Substitutions in a nanobody directed at a DUF424 domain-containing protein

The target is a DUF424 domain-containing protein from the TACK group, with the sequence: MAGLALDDVWVKVHKQGKQVLVAICDADLLGKEIKHGDVTIRITERFYGGFLTDIEEALRLMEEATSANLIGTKIVEAAVKRGFIHREAVVEIASIPHAMMVKV

The starting binder is a nanobody, numbered sequentially and not by an antibody scheme: ELQLVESGGGLVQAGGSLTVSCAASGFTFSMYYMHWSRQAPGKERELVATINLGGYAIYADTVKGRFTISRDNAKNTLYLQMNSLKPEDTAMYYCARVDLFEGPFAYWGQGTQVTVSG

Here is the predicted structure of the unmutated complex.
């Protein structure tokens, strides 16, 4: 049976002044390079590699942030189901869902 | 060599319309979320609108319904159509590239001034 790793995500909190950006990626994506057309994107520890937690805690942190950057099927679909992200706001980068939330 | 060059600012009467543009070069424009931000004298820079790779846009409440962000990936150009302009829209308007690594302000242009007179 799948353990907590299947539902785990990496979360990193970036603060600058009053701005709080929460970067979240599905656990299995950290450190991967993905190729989209002619562009190679690395899902880096520097931007996403804070701490492991579950999806529910990540969504709670996202709700308190001023912005969020989400990559991965699990976190993006969870955010859409919870109403934090409109489905039309989801894009695919090399078939991996990505979305941003910004409090306006 | 990354460059963002805003243009199209100017003086416009209250209630009027204006489009500002941002010419992008030195990176693969179509792969990035893009912003317009603005800064009025004596105020902090504020987000006006953001647009994702697929064209989905989010707007600040102060401009919602009046402003439209759009992009032309073939021309590497970002646009902001501003309608029903008010004196409080007077600001320097900045184009910005959002980096997946760095959050909302990896690179900004030099800005273009929009002045709305009543």
């Amino acid at each position: 049976m799948a353990g907590l790793a299947l539902d785990d995500v990496w979360v990193k909190v970036h603060k600058q002044g009053k701005q709080v950006l929460v970067a979240i990626c599905d656990a299995d994506l950290l450190g991967k390079e993905i190729k989209h057309g002619d562009v190679t994107i690395r899902i880096t520890e520097r931007f996403y590699g804070g701490f492991l937690t579950d999806i529910e805690e990540a969504l709670r942190l996202m709700e308190e942030a001023t912005s969020a950057n989400l990559i991965g099927t699990k976190i993006v679909e969870a955010a859409v189901k919870r109403g934090f992200i409109h489905r039309e706001a989801v894009v695919e980068i090399a078939s991996i869902p990505h979305a941003m939330m910004v409090k306006v | 060599e990354l460059q963002l060059v805003e243009s199209g600012g100017g003086l416009v009467q209250a209630g009027g319309s204006l489009t500002v543009s941002c010419a992008a070069s030195g990176f693969t424009f179509s792969m990035y979320y893009m912003h317009w931000s603005r800064q009025a004298p004596g105020k902090e820079r504020e987000l006006v609108a953001t647009i994702n790779l697929g064209g989905y846009a989010i707007y600040a409440d102060t401009v919602k319904g009046r402003f439209t962000i759009s992009r032309d990936n073939a021309k590497n150009t970002l646009y902001l159509q501003m309608n029903s302009l008010k004196p409080e829209d007077t600001a320097m308007y900045y184009c910005a590239r959002v980096d997946l690594f760095e959050g909302p302000f990896a690179y900004w242009g030099q800005g273009t001034q929009v002045t709305v007179s009543g």

All structures and outcomes described here are computed predictions that have not been verified by measurement.

The first step is L100Q in the binder's CDR3, a substitution that would probably improve binding. Leucine rests against target H98, and glutamine keeps this contact while its backbone gains a hydrogen bond to target N69. Because the bond comes from the main chain, the benefit may reflect how the loop sits. L100Q enters the working design.

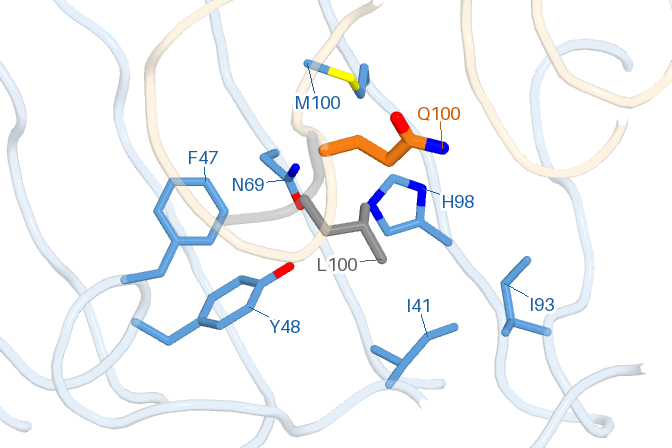
L100Q is shown with the old side chain in gray, the new one in orange, and target residues including N69, H98 and M100 in blue. Here and below, any dashes link polar atoms that lie close in one sampled model; some don't hold up in repeat predictions, and the text doesn't count them.

The G54P+D99L variant is predicted to be inconsequential, and the working design is unchanged. In CDR2, proline settles against target V91, which glycine only grazes, while CDR3 position 99 has no stable target contact in either form. Binder F101 gains contact with target Y48 and I71, and binder F105 with target Q19, but binder Q100 leaves target H98. The added contacts bring no evident net benefit.

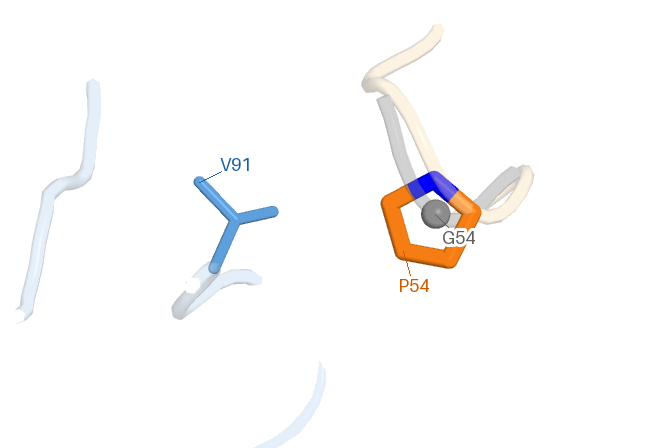
G54P is shown beside target V91.

When M31N+Q100L is put into the binder, predicted affinity falls, and the pair is set aside. In CDR1, methionine lies against target H36 and V39, whereas the shorter asparagine hydrogen-bonds to H36 and loses V39. Leucine at 100 gives up target H98 but retains the backbone bond to target N69, so that bond does not require glutamine. Reversing the first step plausibly accounts for some of the loss, leaving the role of M31N uncertain.

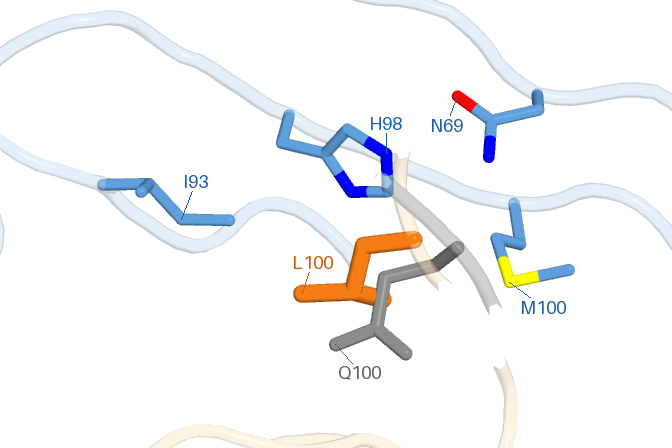
Q100L is shown with target N69, I93, H98 and M100.

Checked in silico, Y56K in CDR2 looks like a large downgrade and is not retained. Tyrosine spans target H86, E88 and A89, while lysine reaches only A89. A broad ring probably covers this patch better than a narrow, flexible chain.

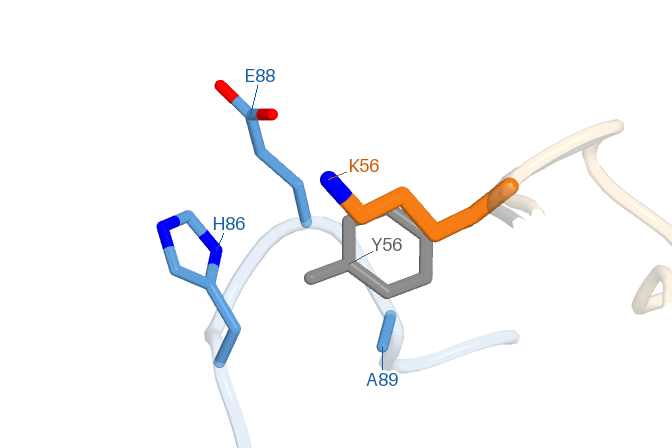
Y56K is shown with target H86, E88 and A89.

The predicted outcome for G103E in CDR3, relative to the working design, is neutral, so glycine stays. Glycine merely brushes target F47, whereas glutamate forms a salt bridge with target R46. The backbones of binder Q100 and E102 gain hydrogen bonds to target Y48 and R46, respectively, and binder L53 meets target I93. The cost of ordering the loop and desolvating the charges may offset these additions.

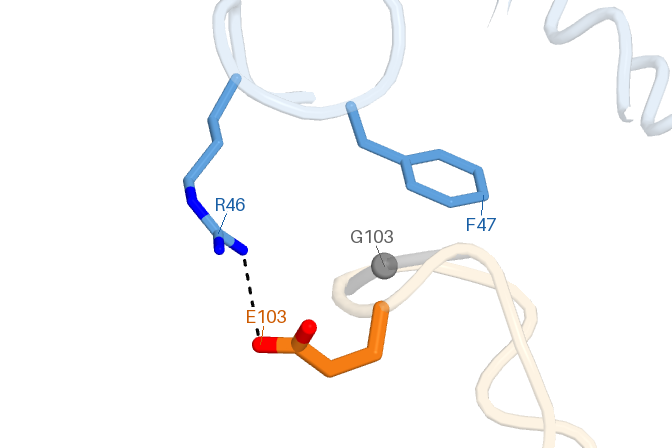
G103E is shown with target R46 and F47.

Introducing L53Y into CDR2 sharply decreases modelled affinity, and leucine is kept. Leucine only skims target V91 and I93, while tyrosine lies firmly against both. Closer contact with hydrophobic residues would ordinarily seem favorable, so the contacts do not explain this result.

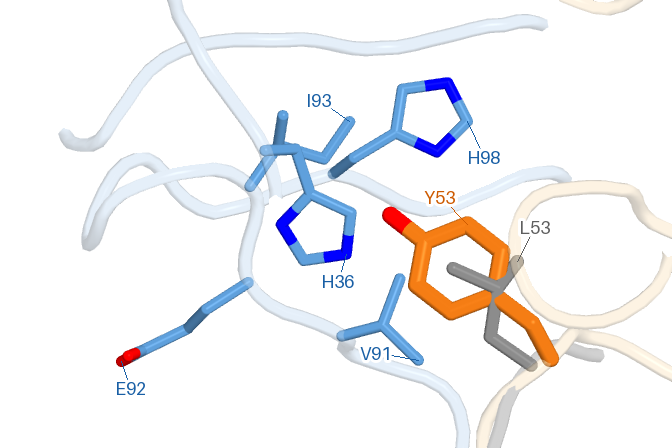
L53Y is shown with target residues including H36, V91 and I93.

If L53W+Y59R were made, binding would probably be about the same, and neither substitution is adopted. Tryptophan turns the glancing contacts of leucine with target V91 and I93 into close ones, while CDR2 position 59 stays at the fringe of target V104. Since an even larger ring is tolerated at 53, at least alongside Y59R, bulk alone is an unlikely explanation for the tyrosine result.

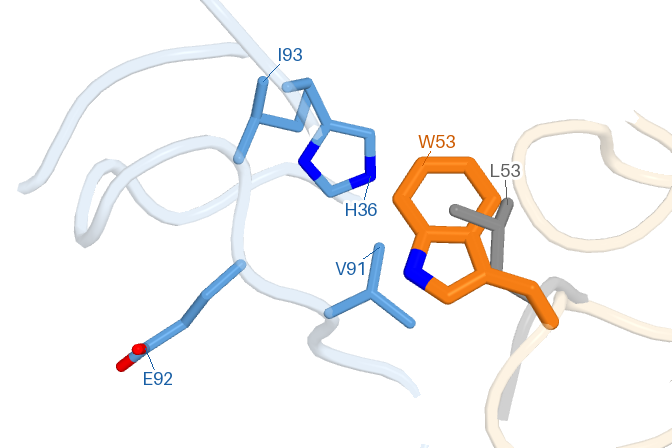
L53W is shown with target H36, V91, E92 and I93.

The Y56R variant is computed to be strongly detrimental and is discarded. Arginine preserves contact with target E88 and A89 and adds a salt bridge to E88, but loses target H86. Lysine loses H86 too, which suggests that the fit of the ring against this histidine is worth more than pairing with the nearby charge.

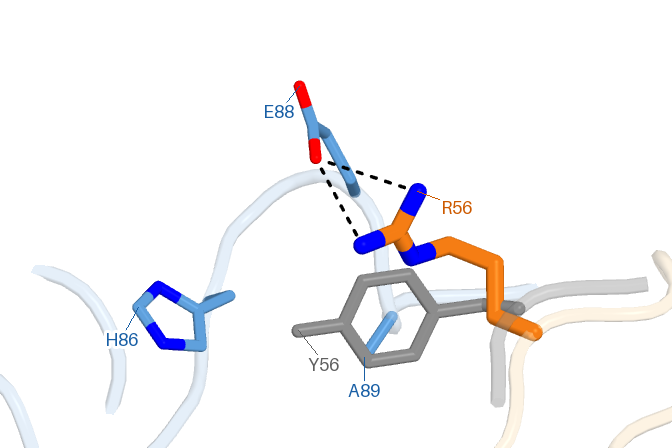
Y56R is shown with target H86, E88 and A89.

With E102I in CDR3, expected affinity falls, so glutamate remains. Glutamate makes only marginal contact with target F47, and the isoleucine variant gains a backbone hydrogen bond to target R46. This does not account for the loss, although a hydrophobic side chain may be ill suited to a position that offers it little to lie against.

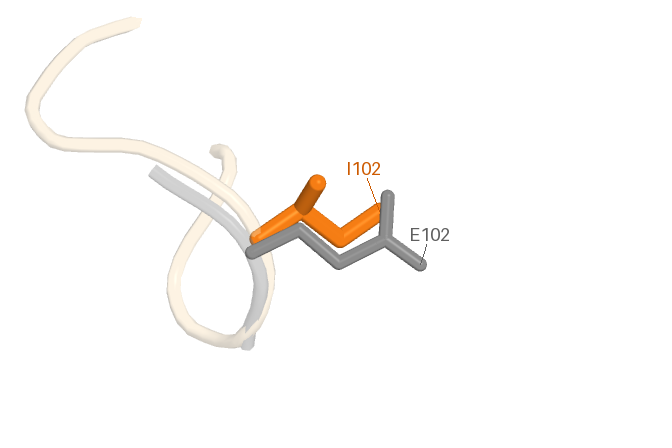
E102I is shown with no target residue close enough to be drawn.

In silico, G103E+A106P looks like an upgrade, and both substitutions join the working design. Glutamate again replaces a faint contact with target F47 by a salt bridge to R46, accompanied by the same backbone bonds to target Y48 and R46 and the contact of binder L53 with target I93. Since G103E alone is neutral, the gain points to A106P, by itself or in combination. Position 106 has no lasting target contact before or after, so proline may act by restraining CDR3.

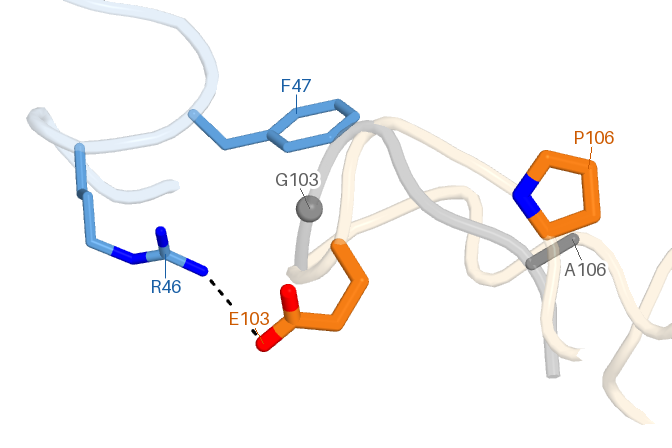
G103E+A106P is shown with target R46 and F47.

Against this updated working design, the predicted outcome for N52Y+E102W is a large loss, and the pair is dropped. In CDR2, asparagine hydrogen-bonds to the backbone of target A89 and touches V91; tyrosine instead lies on target A89 and M100 and bonds to the M100 backbone. Tryptophan at 102 loses the backbone bond to target R46 and scarcely reaches F47. Binder L53 shifts from target I93 to V91, and binder I58 gains target V102. CDR2 may be displaced, but the two substitutions cannot be judged separately.

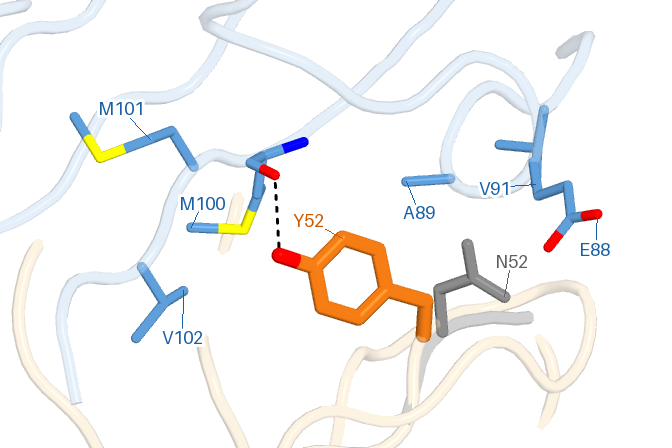
N52Y is shown with target residues including A89, V91 and M100.

Introducing F101I+P104H into CDR3 greatly decreases computed affinity, and neither is kept. Phenylalanine contacts target I41 and I93, whereas isoleucine contacts I41 and Y48. Histidine keeps the contacts of proline with target H14 and F47 and adds L21. Further away, binder L47 and I58 lose target V104 as binder D61 gains it, and binder L53 leaves target I93. Such scattered changes suggest that the pair alters how the whole nanobody is seated.

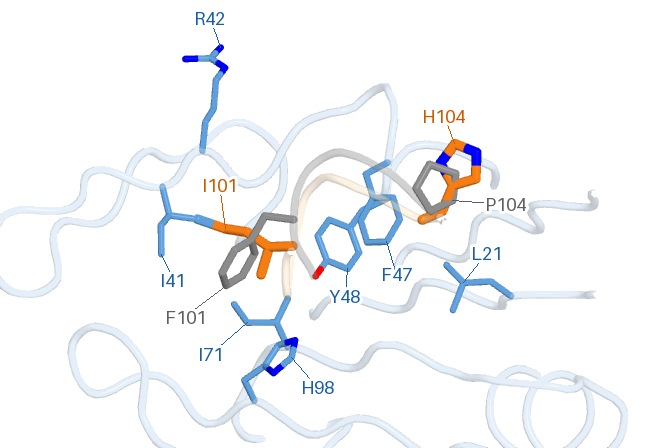
F101I+P104H is shown with target residues including L21, I41, F47 and Y48.

If N52F+E102D were made, binding would probably be severely compromised, so the working design stands. Phenylalanine lies on target A89 and M100, losing the hydrogen bond to A89 and the contact with V91. Aspartate loses the backbone bond to target R46 and only grazes F47, and binder L53 again moves from target I93 to V91. Both variants with a ring at 52 fare badly, consistent with a need for a small polar residue, although both also alter position 102.

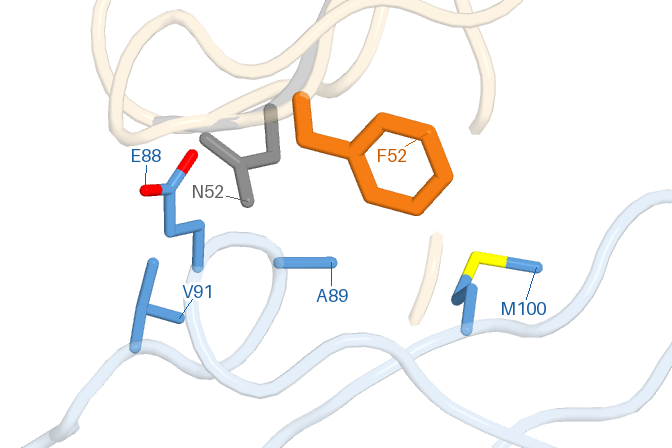
N52F is shown with target E88, A89, V91 and M100.

The CDR1 variant M31Y+Y33L is predicted to be detrimental and is not carried forward. Methionine at 31 now touches only target H36, and tyrosine adds V39 and a hydrogen bond to the H36 backbone. At 33, however, tyrosine contacts target V91, H98 and M100 and hydrogen-bonds to H98, while leucine retains only M100. Binder N52, L53 and V98 also lose target V91, I93 and M100, respectively. The losses around position 33 plausibly outweigh the additions at 31.

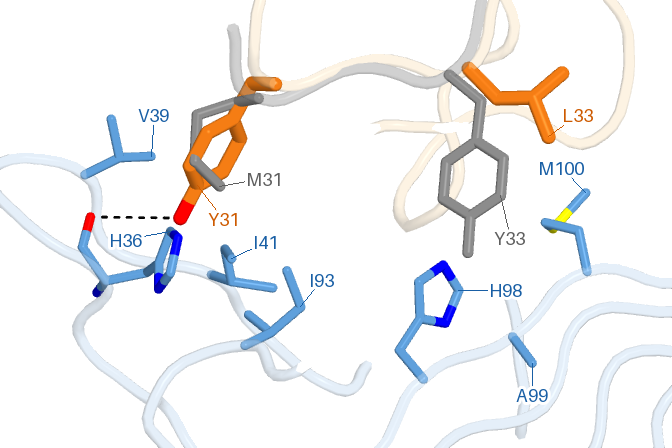
M31Y+Y33L is shown with target residues including H36, V39, H98 and M100.

When Q100P+E103D is put into CDR3, predicted affinity rises, and both enter the working design. Proline keeps the backbone bonds to target Y48 and N69 but gives up H98. The shorter aspartate loses the salt bridge to target R46 and just brushes F47. Binder F101 gains target Y48, while binder T28 leaves target V39. Proline may hold the loop in a shape suited to its backbone bonds, though its effect is not isolated.

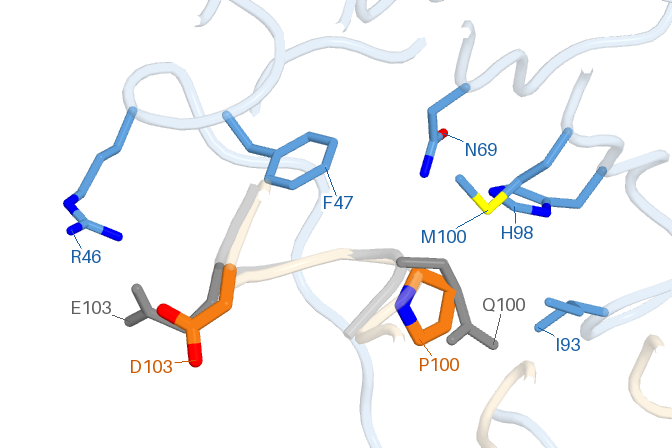
Q100P+E103D is shown with target residues including R46, F47, N69 and H98.

Examined in silico, L53I+P100E looks like a downgrade and is set aside. Isoleucine at 53 exchanges target I93 for V91. Glutamate at 100 regains target H98 and keeps the backbone bond to N69, but loses the one to Y48. Giving up that bond and the rigidity of proline could explain the decline, although L53I may contribute.

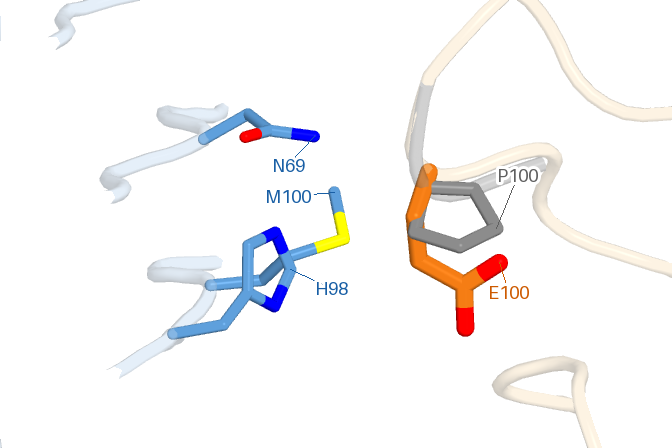
P100E is shown with target N69, H98 and M100.

The computed outcome for L53P+D103E is neither a gain nor a loss, and the working design stays as it is. Proline at 53 loses target I93 and hardly reaches V91. Glutamate at 103, like aspartate, skims target F47, and it approaches R46 without restoring the salt bridge. Binder F105 gains target L21. Unless these effects cancel, the contact between position 53 and target I93 appears dispensable.

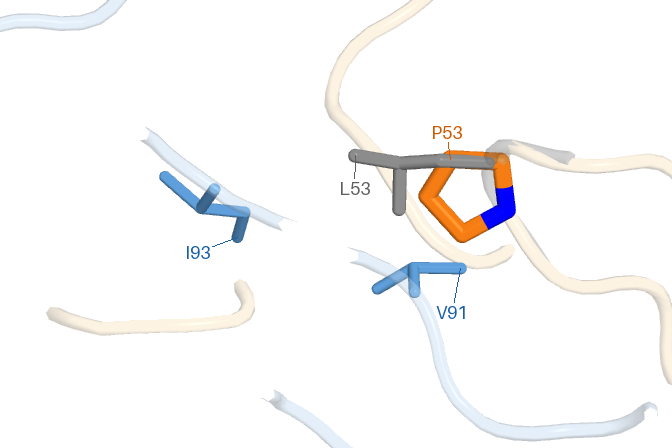
L53P is shown with target V91 and I93.

The best design of the series carries L100P+G103D+A106P relative to the start. It has a confidently modelled interface and is predicted to bind far better than the starting nanobody. Its sequence is: ELQLVESGGGLVQAGGSLTVSCAASGFTFSMYYMHWSRQAPGKERELVATINLGGYAIYADTVKGRFTISRDNAKNTLYLQMNSLKPEDTAMYYCARVDPFEDPFPYWGQGTQVTVSG

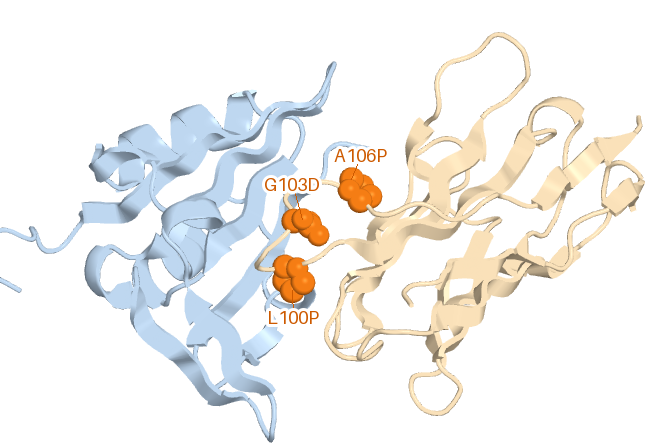
The final complex is shown with the target in pale blue, the binder in pale orange, and the side chains of L100P+G103D+A106P as orange spheres.

The predictions favor a binder that meets this target with aromatic side chains from all three loops. Binder Y33 lies on target H98 and M100 and hydrogen-bonds to H98, and binder Y56 covers target H86, E88 and A89. In CDR3, F101 sits among target I41, Y48, I71, I93 and H98, P104 rests on target H14 and F47, and F105 runs along target H14, K15, Q16 and Q19. The case for Y56 is the clearest, because it rests on single substitutions. The predictions also favor a small polar asparagine at binder position 52, glutamate at 102, and prolines at 100 and 106, which probably steady CDR3 for its backbone bonds to target R46, Y48 and N69.

The binder changes predicted to be worth avoiding are lysine or arginine at 56, tyrosine at 53 and isoleucine at 102. Paired substitutions also argue, less directly, against rings at 52 and against replacing Y33, F101 or P104. A salt bridge to target R46 or E88 is not sufficient to improve predicted binding, and the favored design instead keeps its aromatic contacts and supports them with a proline-rich CDR3.